# Editing an antibody against an AlpA-family regulator

The target is a bacterial transcriptional regulator of the AlpA family. The site on it combines strands, loops and part of a helix, with hydrophobic side chains lying among charged ones.

Target sequence: MKYKNTFDEEDRLLKTSDITQIIGLTQKTVHTMIVANNFPPPDWVNPDNSYKYWWKSTIYKYFNKKETLIS

Starting antibody Fv: VH: QVQLVQSGAEVKKPGSSVKVSCKASGYNFNTSYISWVRQAPGQGLEWIGGIDLGIDYINYNAKFQGRVTITVDKSTTTAYMELSSLRSEDTAVYFCARTDPEHGAAAMDVWGQGTTVTVSS VL: DIQMTQSPSSLSASVGDRVTITCKASQSIDNELAWYQQKPGKAPKFLIYAASYLQSGVPDRFSGSGSGTDFTLTISSLQPEDFATYFCQQMISRPLTFGQGTKLEIK

All structures and binding outcomes here come from computation, and none has been measured. Numbering runs sequentially along each chain. Antibody residues are labelled VH or VL, and all others belong to the target.

At the start, CDR-H3 lies against Leu13, Asp43 and Trp55, and CDR-H2 meets the helix at Ser57, Thr58 and Lys61. CDR-L1 and CDR-L2 cover Trp44 and Asn46 to Asp48, while CDR-L3 follows Glu10 to Leu13. Each round edits the best design so far, called the template, and is ranked against it by predicted binding.

## Round 1: VH G104Y/A105F/A106L

Three small CDR-H3 residues grow. VH Gly104 grazes Trp44, VH Ala105 rests against Leu13, Asp43 and Trp55, and VH Ala106 touches Trp55.

The variant ranks worse and is set aside. It cannot be placed reliably on the target, so its contacts are unknown, but the loop may lack room for so much bulk.

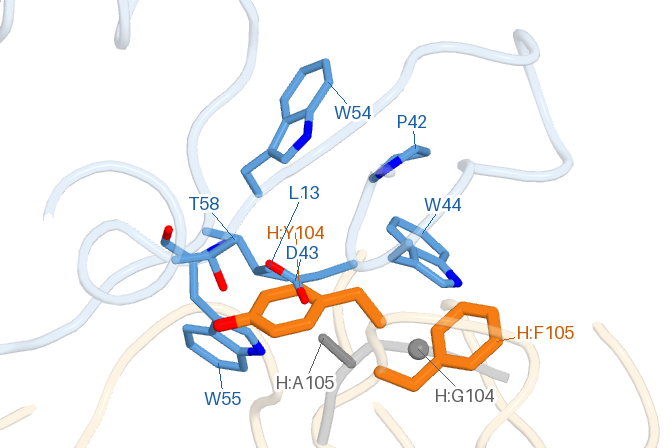
VH A105F and G104Y overlaid on the template's pose near Leu13, Asp43, Trp44 and Trp55, with old side chains gray, new ones orange and target residues blue. These views use one predicted model apiece and draw its polar contacts as dashes; the text follows the consensus of the predictions, so the two can differ.

## Round 2: VH A105P

Proline alone replaces VH Ala105, beside Leu13, Asp43 and Trp55.

The ranking is about the same, and the template keeps alanine. The binding geometry is uncertain, though the result suggests that a compact ring is tolerated here.

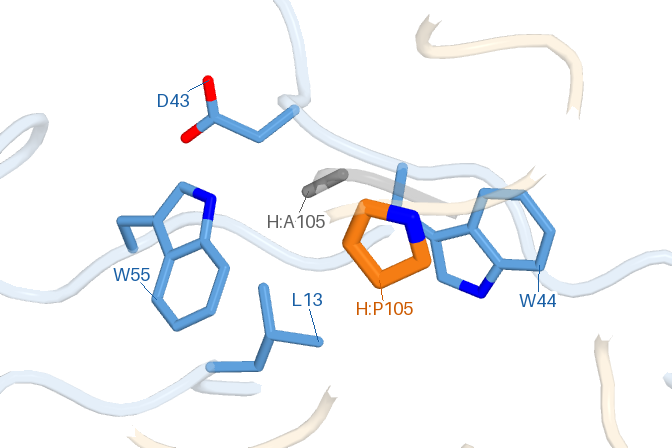
VH A105P with Leu13, Asp43, Trp44 and Trp55.

## Round 3: VL E32F/S93Y

Aromatic rings replace VL Glu32, which lies against Trp44, and VL Ser93, which hydrogen-bonds to Glu10.

This pair ranks far better and becomes the template. VL Phe32 contacts Leu13, Trp44 and target Tyr53. VL Tyr93 leans on Arg12 and hydrogen-bonds to it, while VL Ile92 loses its contact there. Exchanging a charge for a nonpolar group at a hydrophobic patch plausibly helps, although neither edit is tested alone.

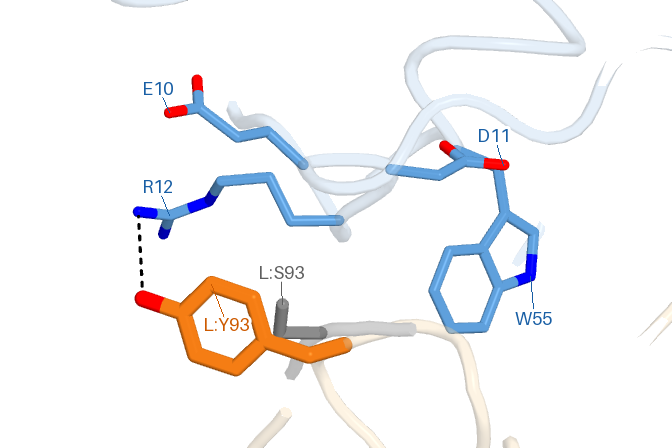
VL S93Y with Glu10, Asp11, Arg12 and Trp55.

## Round 4: VL P95D

VL Pro95 in CDR-L3, which has no lasting contact with the target, becomes aspartate.

The edit ranks better and is carried forward. Its own contacts do not explain this, since VL Asp95 sits near the similarly charged Glu10. Elsewhere, VL Ile92 regains Arg12, VH His103 gains a backbone hydrogen bond to Trp44, VH Ile55 shifts from Thr58 to Ser57, and VL Tyr93 loses its hydrogen bond. Removing proline may let the interface settle differently.

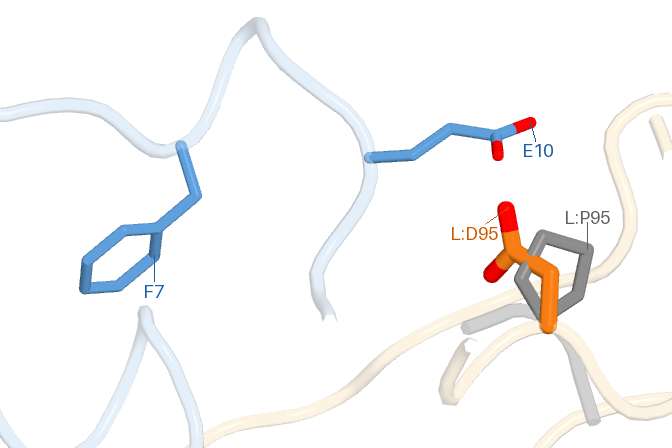
VL P95D with Phe7 and Glu10.

## Round 5: VH Y57P and VL A50W/I92V

VH Tyr57 touches Phe7 and Ser57, and VL Ala50 sits against Trp44 and Pro47. VL Ile92 contacts Arg12 while pairing its backbone with that of Leu13.

With proline, tryptophan and valine in these places, the design ranks far worse and is dropped. No dependable complex emerges. Lost aromatic packing in CDR-H2 and crowding in CDR-L2 are both possible causes.

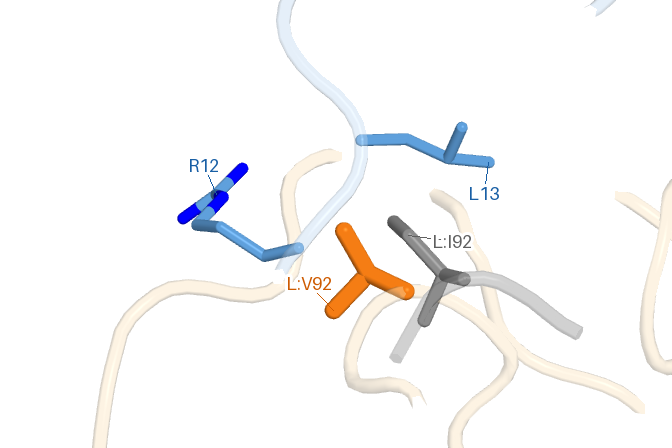
VL I92V with Arg12 and Leu13.

## Round 6: VH I55L and VL Y93L/R94Y

VH Ile55 meets Ser57 and Lys61, and VL Tyr93 lies along Glu10 and Arg12. VL Arg94 holds Asp11 through a salt bridge and a backbone hydrogen bond, rests on Trp55 and hydrogen-bonds to Ser57.

The result ranks far worse, so the template stands. The new contacts cannot be trusted, but tyrosine cannot form arginine's salt bridge, which is a likely cost.

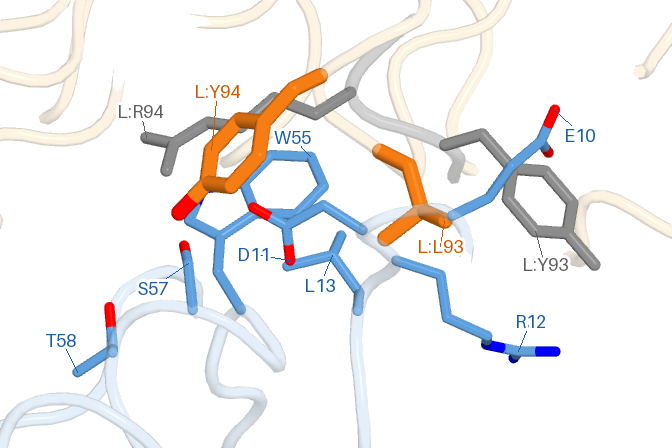
VL Y93L/R94Y overlaid on the template's pose near Glu10, Asp11, Arg12 and Trp55.

## Round 7: VH D56K and VL Y53L/R94T

VH Asp56 only brushes Lys61. VL Tyr53 covers Pro47 and Asp48, hydrogen-bonding to the latter, and VL Arg94 pairs with Asp11.

This combination also ranks far worse and is discarded, with its placement unresolved. Each edit could contribute: lysine brings a positive charge near Lys61, leucine lacks tyrosine's hydroxyl, and threonine offers Asp11 no countercharge.

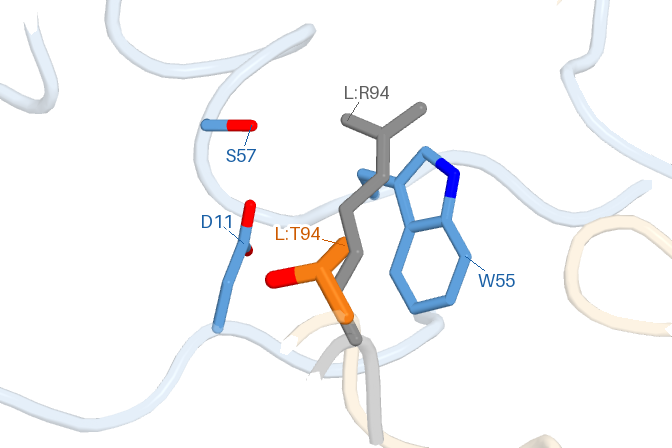
VL R94T with Asp11, Trp55 and Ser57.

## Round 8: VH Y57N and VL I92N

Asparagine replaces both VH Tyr57, which contacts Phe7 and Ser57, and VL Ile92, which lies against Arg12.

The variant ranks worse and is not kept. VH Asn57 merely skims the helix, and VH Ile55 slips from Ser57 to Thr58. VL Asn92 retains the backbone bond to Leu13 but loses Arg12. These small polar side chains probably supply too little packing.

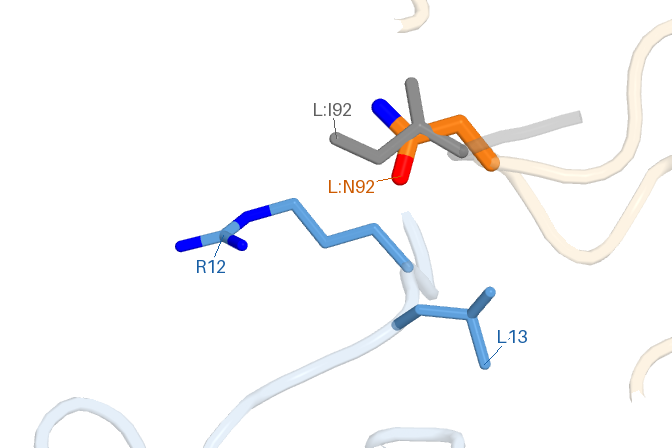
VL I92N with Arg12 and Leu13.

## Round 9: VH H103L/A105P and VL N31S

VH His103 makes a backbone hydrogen bond to Trp44, and VH Ala105 now sits loosely by Leu13, Asp43, Trp44 and Trp55. VL Asn31 hydrogen-bonds to Asn46 and Asp48.

Together the edits rank far worse, leaving the template unchanged. VH Pro105 reaches Leu13 and Trp44, but VH Leu103 and VL Ser31 hold no stable contact, and CDR-H2 loses packing at Phe7 and the helix while gaining Tyr3. Proline alone was neutral on an earlier template, so suspicion falls on the other two edits and their lost hydrogen bonds.

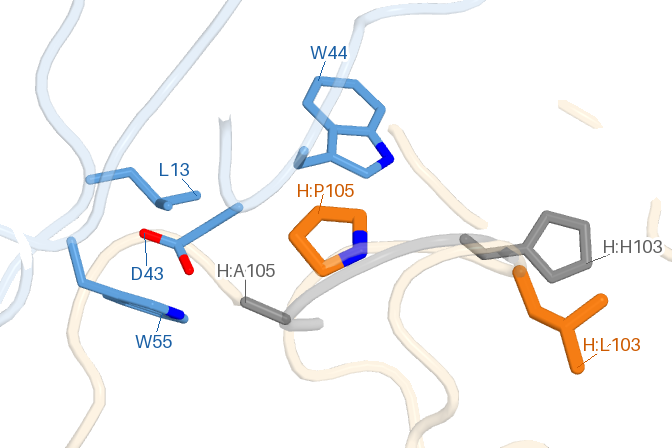
VH H103L/A105P with Leu13, Asp43, Trp44 and Trp55.

## Round 10: VL F32L/M91E/Y93S

VL Phe32 contacts Leu13, Trp44 and target Tyr53, while VL Met91 grazes Leu13 and Trp55. VL Tyr93, lying on Glu10 and Arg12, returns to serine.

The design ranks better and takes over as template. VL Leu32 keeps Leu13 and Trp44, VL Ser93 restores the hydrogen bond to Glu10, and VL Glu91 remains marginal. New hydrogen bonds join VL Gln27 to Arg12 and VL Asp30 to target Tyr53. Smaller side chains may give CDR-L1 room to make these bonds, but no single edit can be credited.

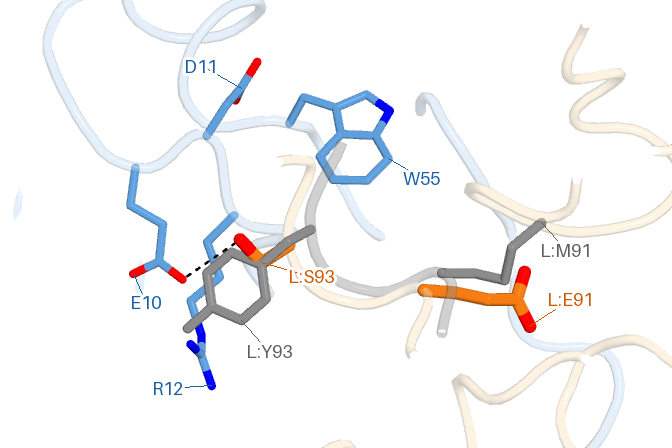
VL M91E/Y93S with Glu10, Asp11, Arg12 and Trp55.

## Round 11: VH I55Y/Y57S and VL I92D

VH Ile55 sits on Ser57 and Lys61, VH Tyr57 spans Asn5, Phe7 and Ser57, and VL Ile92 rests against Arg12.

Changing all three ranks far worse, and the template stays. With no reliable structure, the reason is tentative: the edits reshape CDR-H2 packing and remove nonpolar surface from CDR-L3, and any attraction between aspartate and Arg12 seems insufficient to compensate.

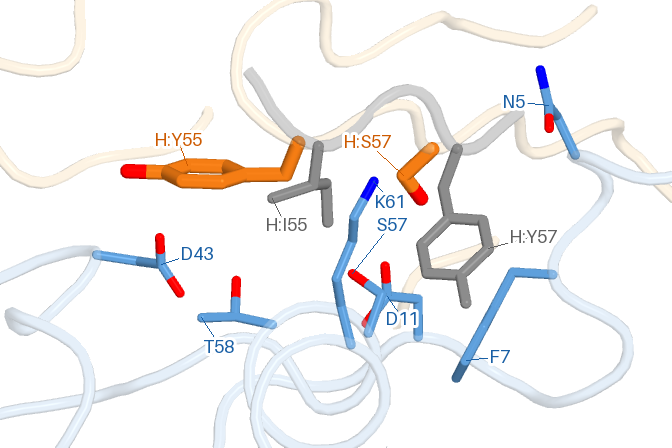
VH I55Y/Y57S overlaid on the template's pose near target Asn5, Phe7, Ser57 and Lys61.

## Round 12: VH I58Y and VL Y53E/S93I

VH Ile58 forms backbone hydrogen bonds with Asn5 and Phe7. VL Tyr53 touches Pro47 and hydrogen-bonds to Asp48, as VL Ser93 does to Glu10.

This set ranks worse and is left behind. VH Tyr58 has no persistent contact, VL Glu53 keeps Pro47 but puts a negative charge near Asp48, and VL Ile93 touches Glu10 without bonding. Lost hydrogen bonds and repulsion probably share the blame.

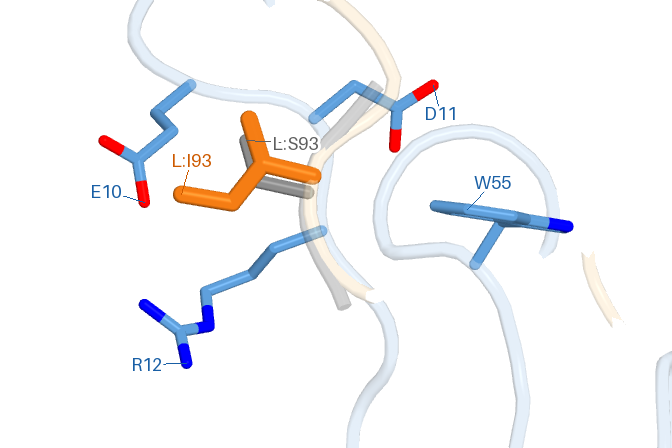
VL S93I with Glu10, Asp11, Arg12 and Trp55.

## Round 13: VL I92Y

The sole edit puts tyrosine in place of VL Ile92, which contacts Arg12 and the Leu13 backbone.

It ranks worse, so isoleucine remains. VL Tyr92 preserves both contacts and adds a hydrogen bond to Arg12, but VL Gln27 loses its own bond to that residue. The ring may displace a better partner, which shows why a new contact must be weighed against changes around it.

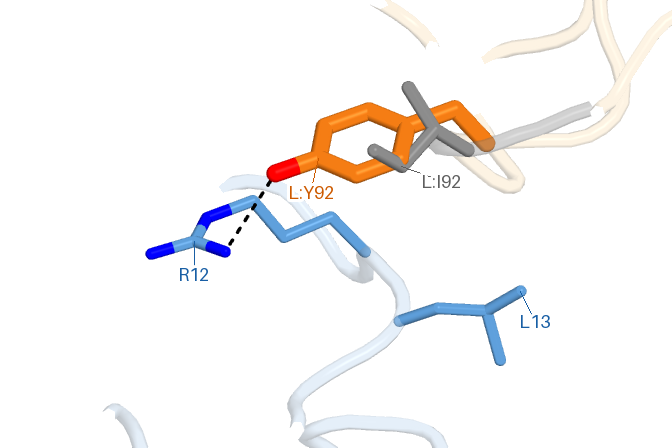
VL I92Y with Arg12 and Leu13.

## Round 14: VH Y57N and VL R94V

Shorter residues replace VH Tyr57, which covers Asn5, Phe7 and Ser57, and VL Arg94, which engages Asp11 and Trp55.

The pair ranks far worse and is rejected. No clear binding arrangement is predicted, plausibly because aromatic packing and the salt bridge disappear together.

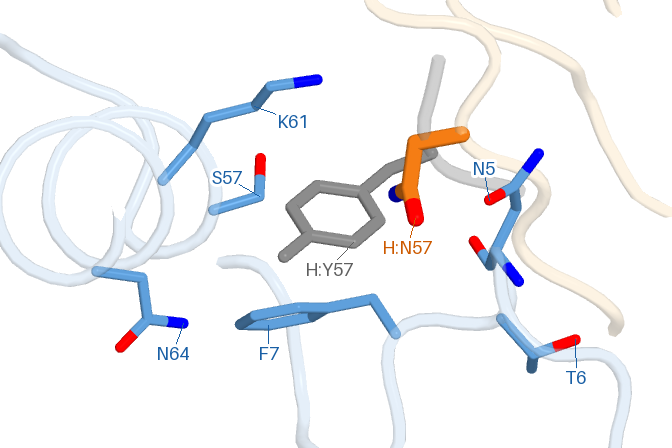
VH Y57N overlaid on the template's pose near Asn5, Phe7, Ser57 and Lys61.

## Round 15: VH Y57L/A105V and VL R94H

VH Tyr57 and VL Arg94, with the same contacts as before, become leucine and histidine. VH Ala105, now against Trp44, becomes valine.

Again the variant ranks far worse, and the template is retained. Its contacts are uncertain. Histidine is shorter than arginine and mostly uncharged, so it probably serves Asp11 poorly, though the VH edits may also hurt.

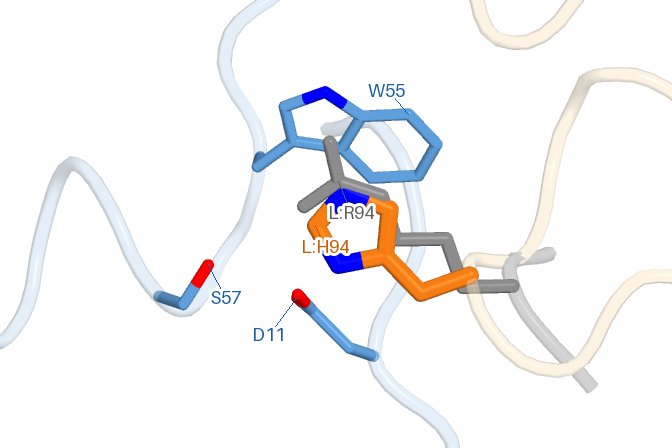
VL R94H with Asp11, Trp55 and Ser57.

## The resulting design

The best design is the template from round 10, which differs from the start by VL E32L/M91E/P95D. It ranks far better than the start, and its interface is predicted with confidence.

Final sequences: VH: QVQLVQSGAEVKKPGSSVKVSCKASGYNFNTSYISWVRQAPGQGLEWIGGIDLGIDYINYNAKFQGRVTITVDKSTTTAYMELSSLRSEDTAVYFCARTDPEHGAAAMDVWGQGTTVTVSS VL: DIQMTQSPSSLSASVGDRVTITCKASQSIDNLLAWYQQKPGKAPKFLIYAASYLQSGVPDRFSGSGSGTDFTLTISSLQPEDFATYFCQQEISRDLTFGQGTKLEIK

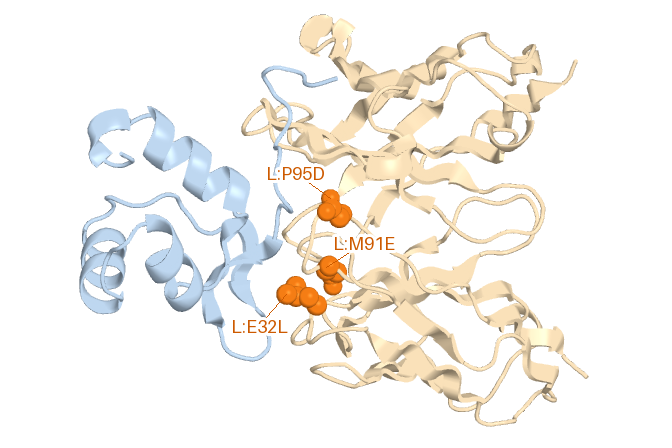
The whole final complex, with the target pale blue, the antibody pale orange and side chains that differ from the start as orange spheres.

## What this target wants from a binder

The predictions favor a nonpolar side chain at VL 32, leucine or phenylalanine, against Leu13 and Trp44. Nearby, they favor compact residues at VL 50, VH 105 and VH 106 against Trp44 and Trp55. Variants that add bulk there rank worse, though always with several edits at once.

Along Glu10 to Leu13, the preferred CDR-L3 has VL Ile92 against Arg12, VL Ser93 bonding to Glu10 and VL Arg94 pairing with Asp11. Every variant lacking that arginine ranks far worse, although none isolates its loss. Single edits support isoleucine over tyrosine at VL 92 and aspartate over proline at VL 95.

At the edges, the favored design keeps hydrophobic VH Ile55 on the helix, aromatic VH Tyr57 on Phe7, and the backbone bonds of VH Ile58. VL Asn31 and VL Tyr53 supply hydrogen bonds around Asp48. The predictions argue against shrinking VH Tyr57, removing these polar partners, placing an acid beside Asp48, or crowding the target's tryptophans.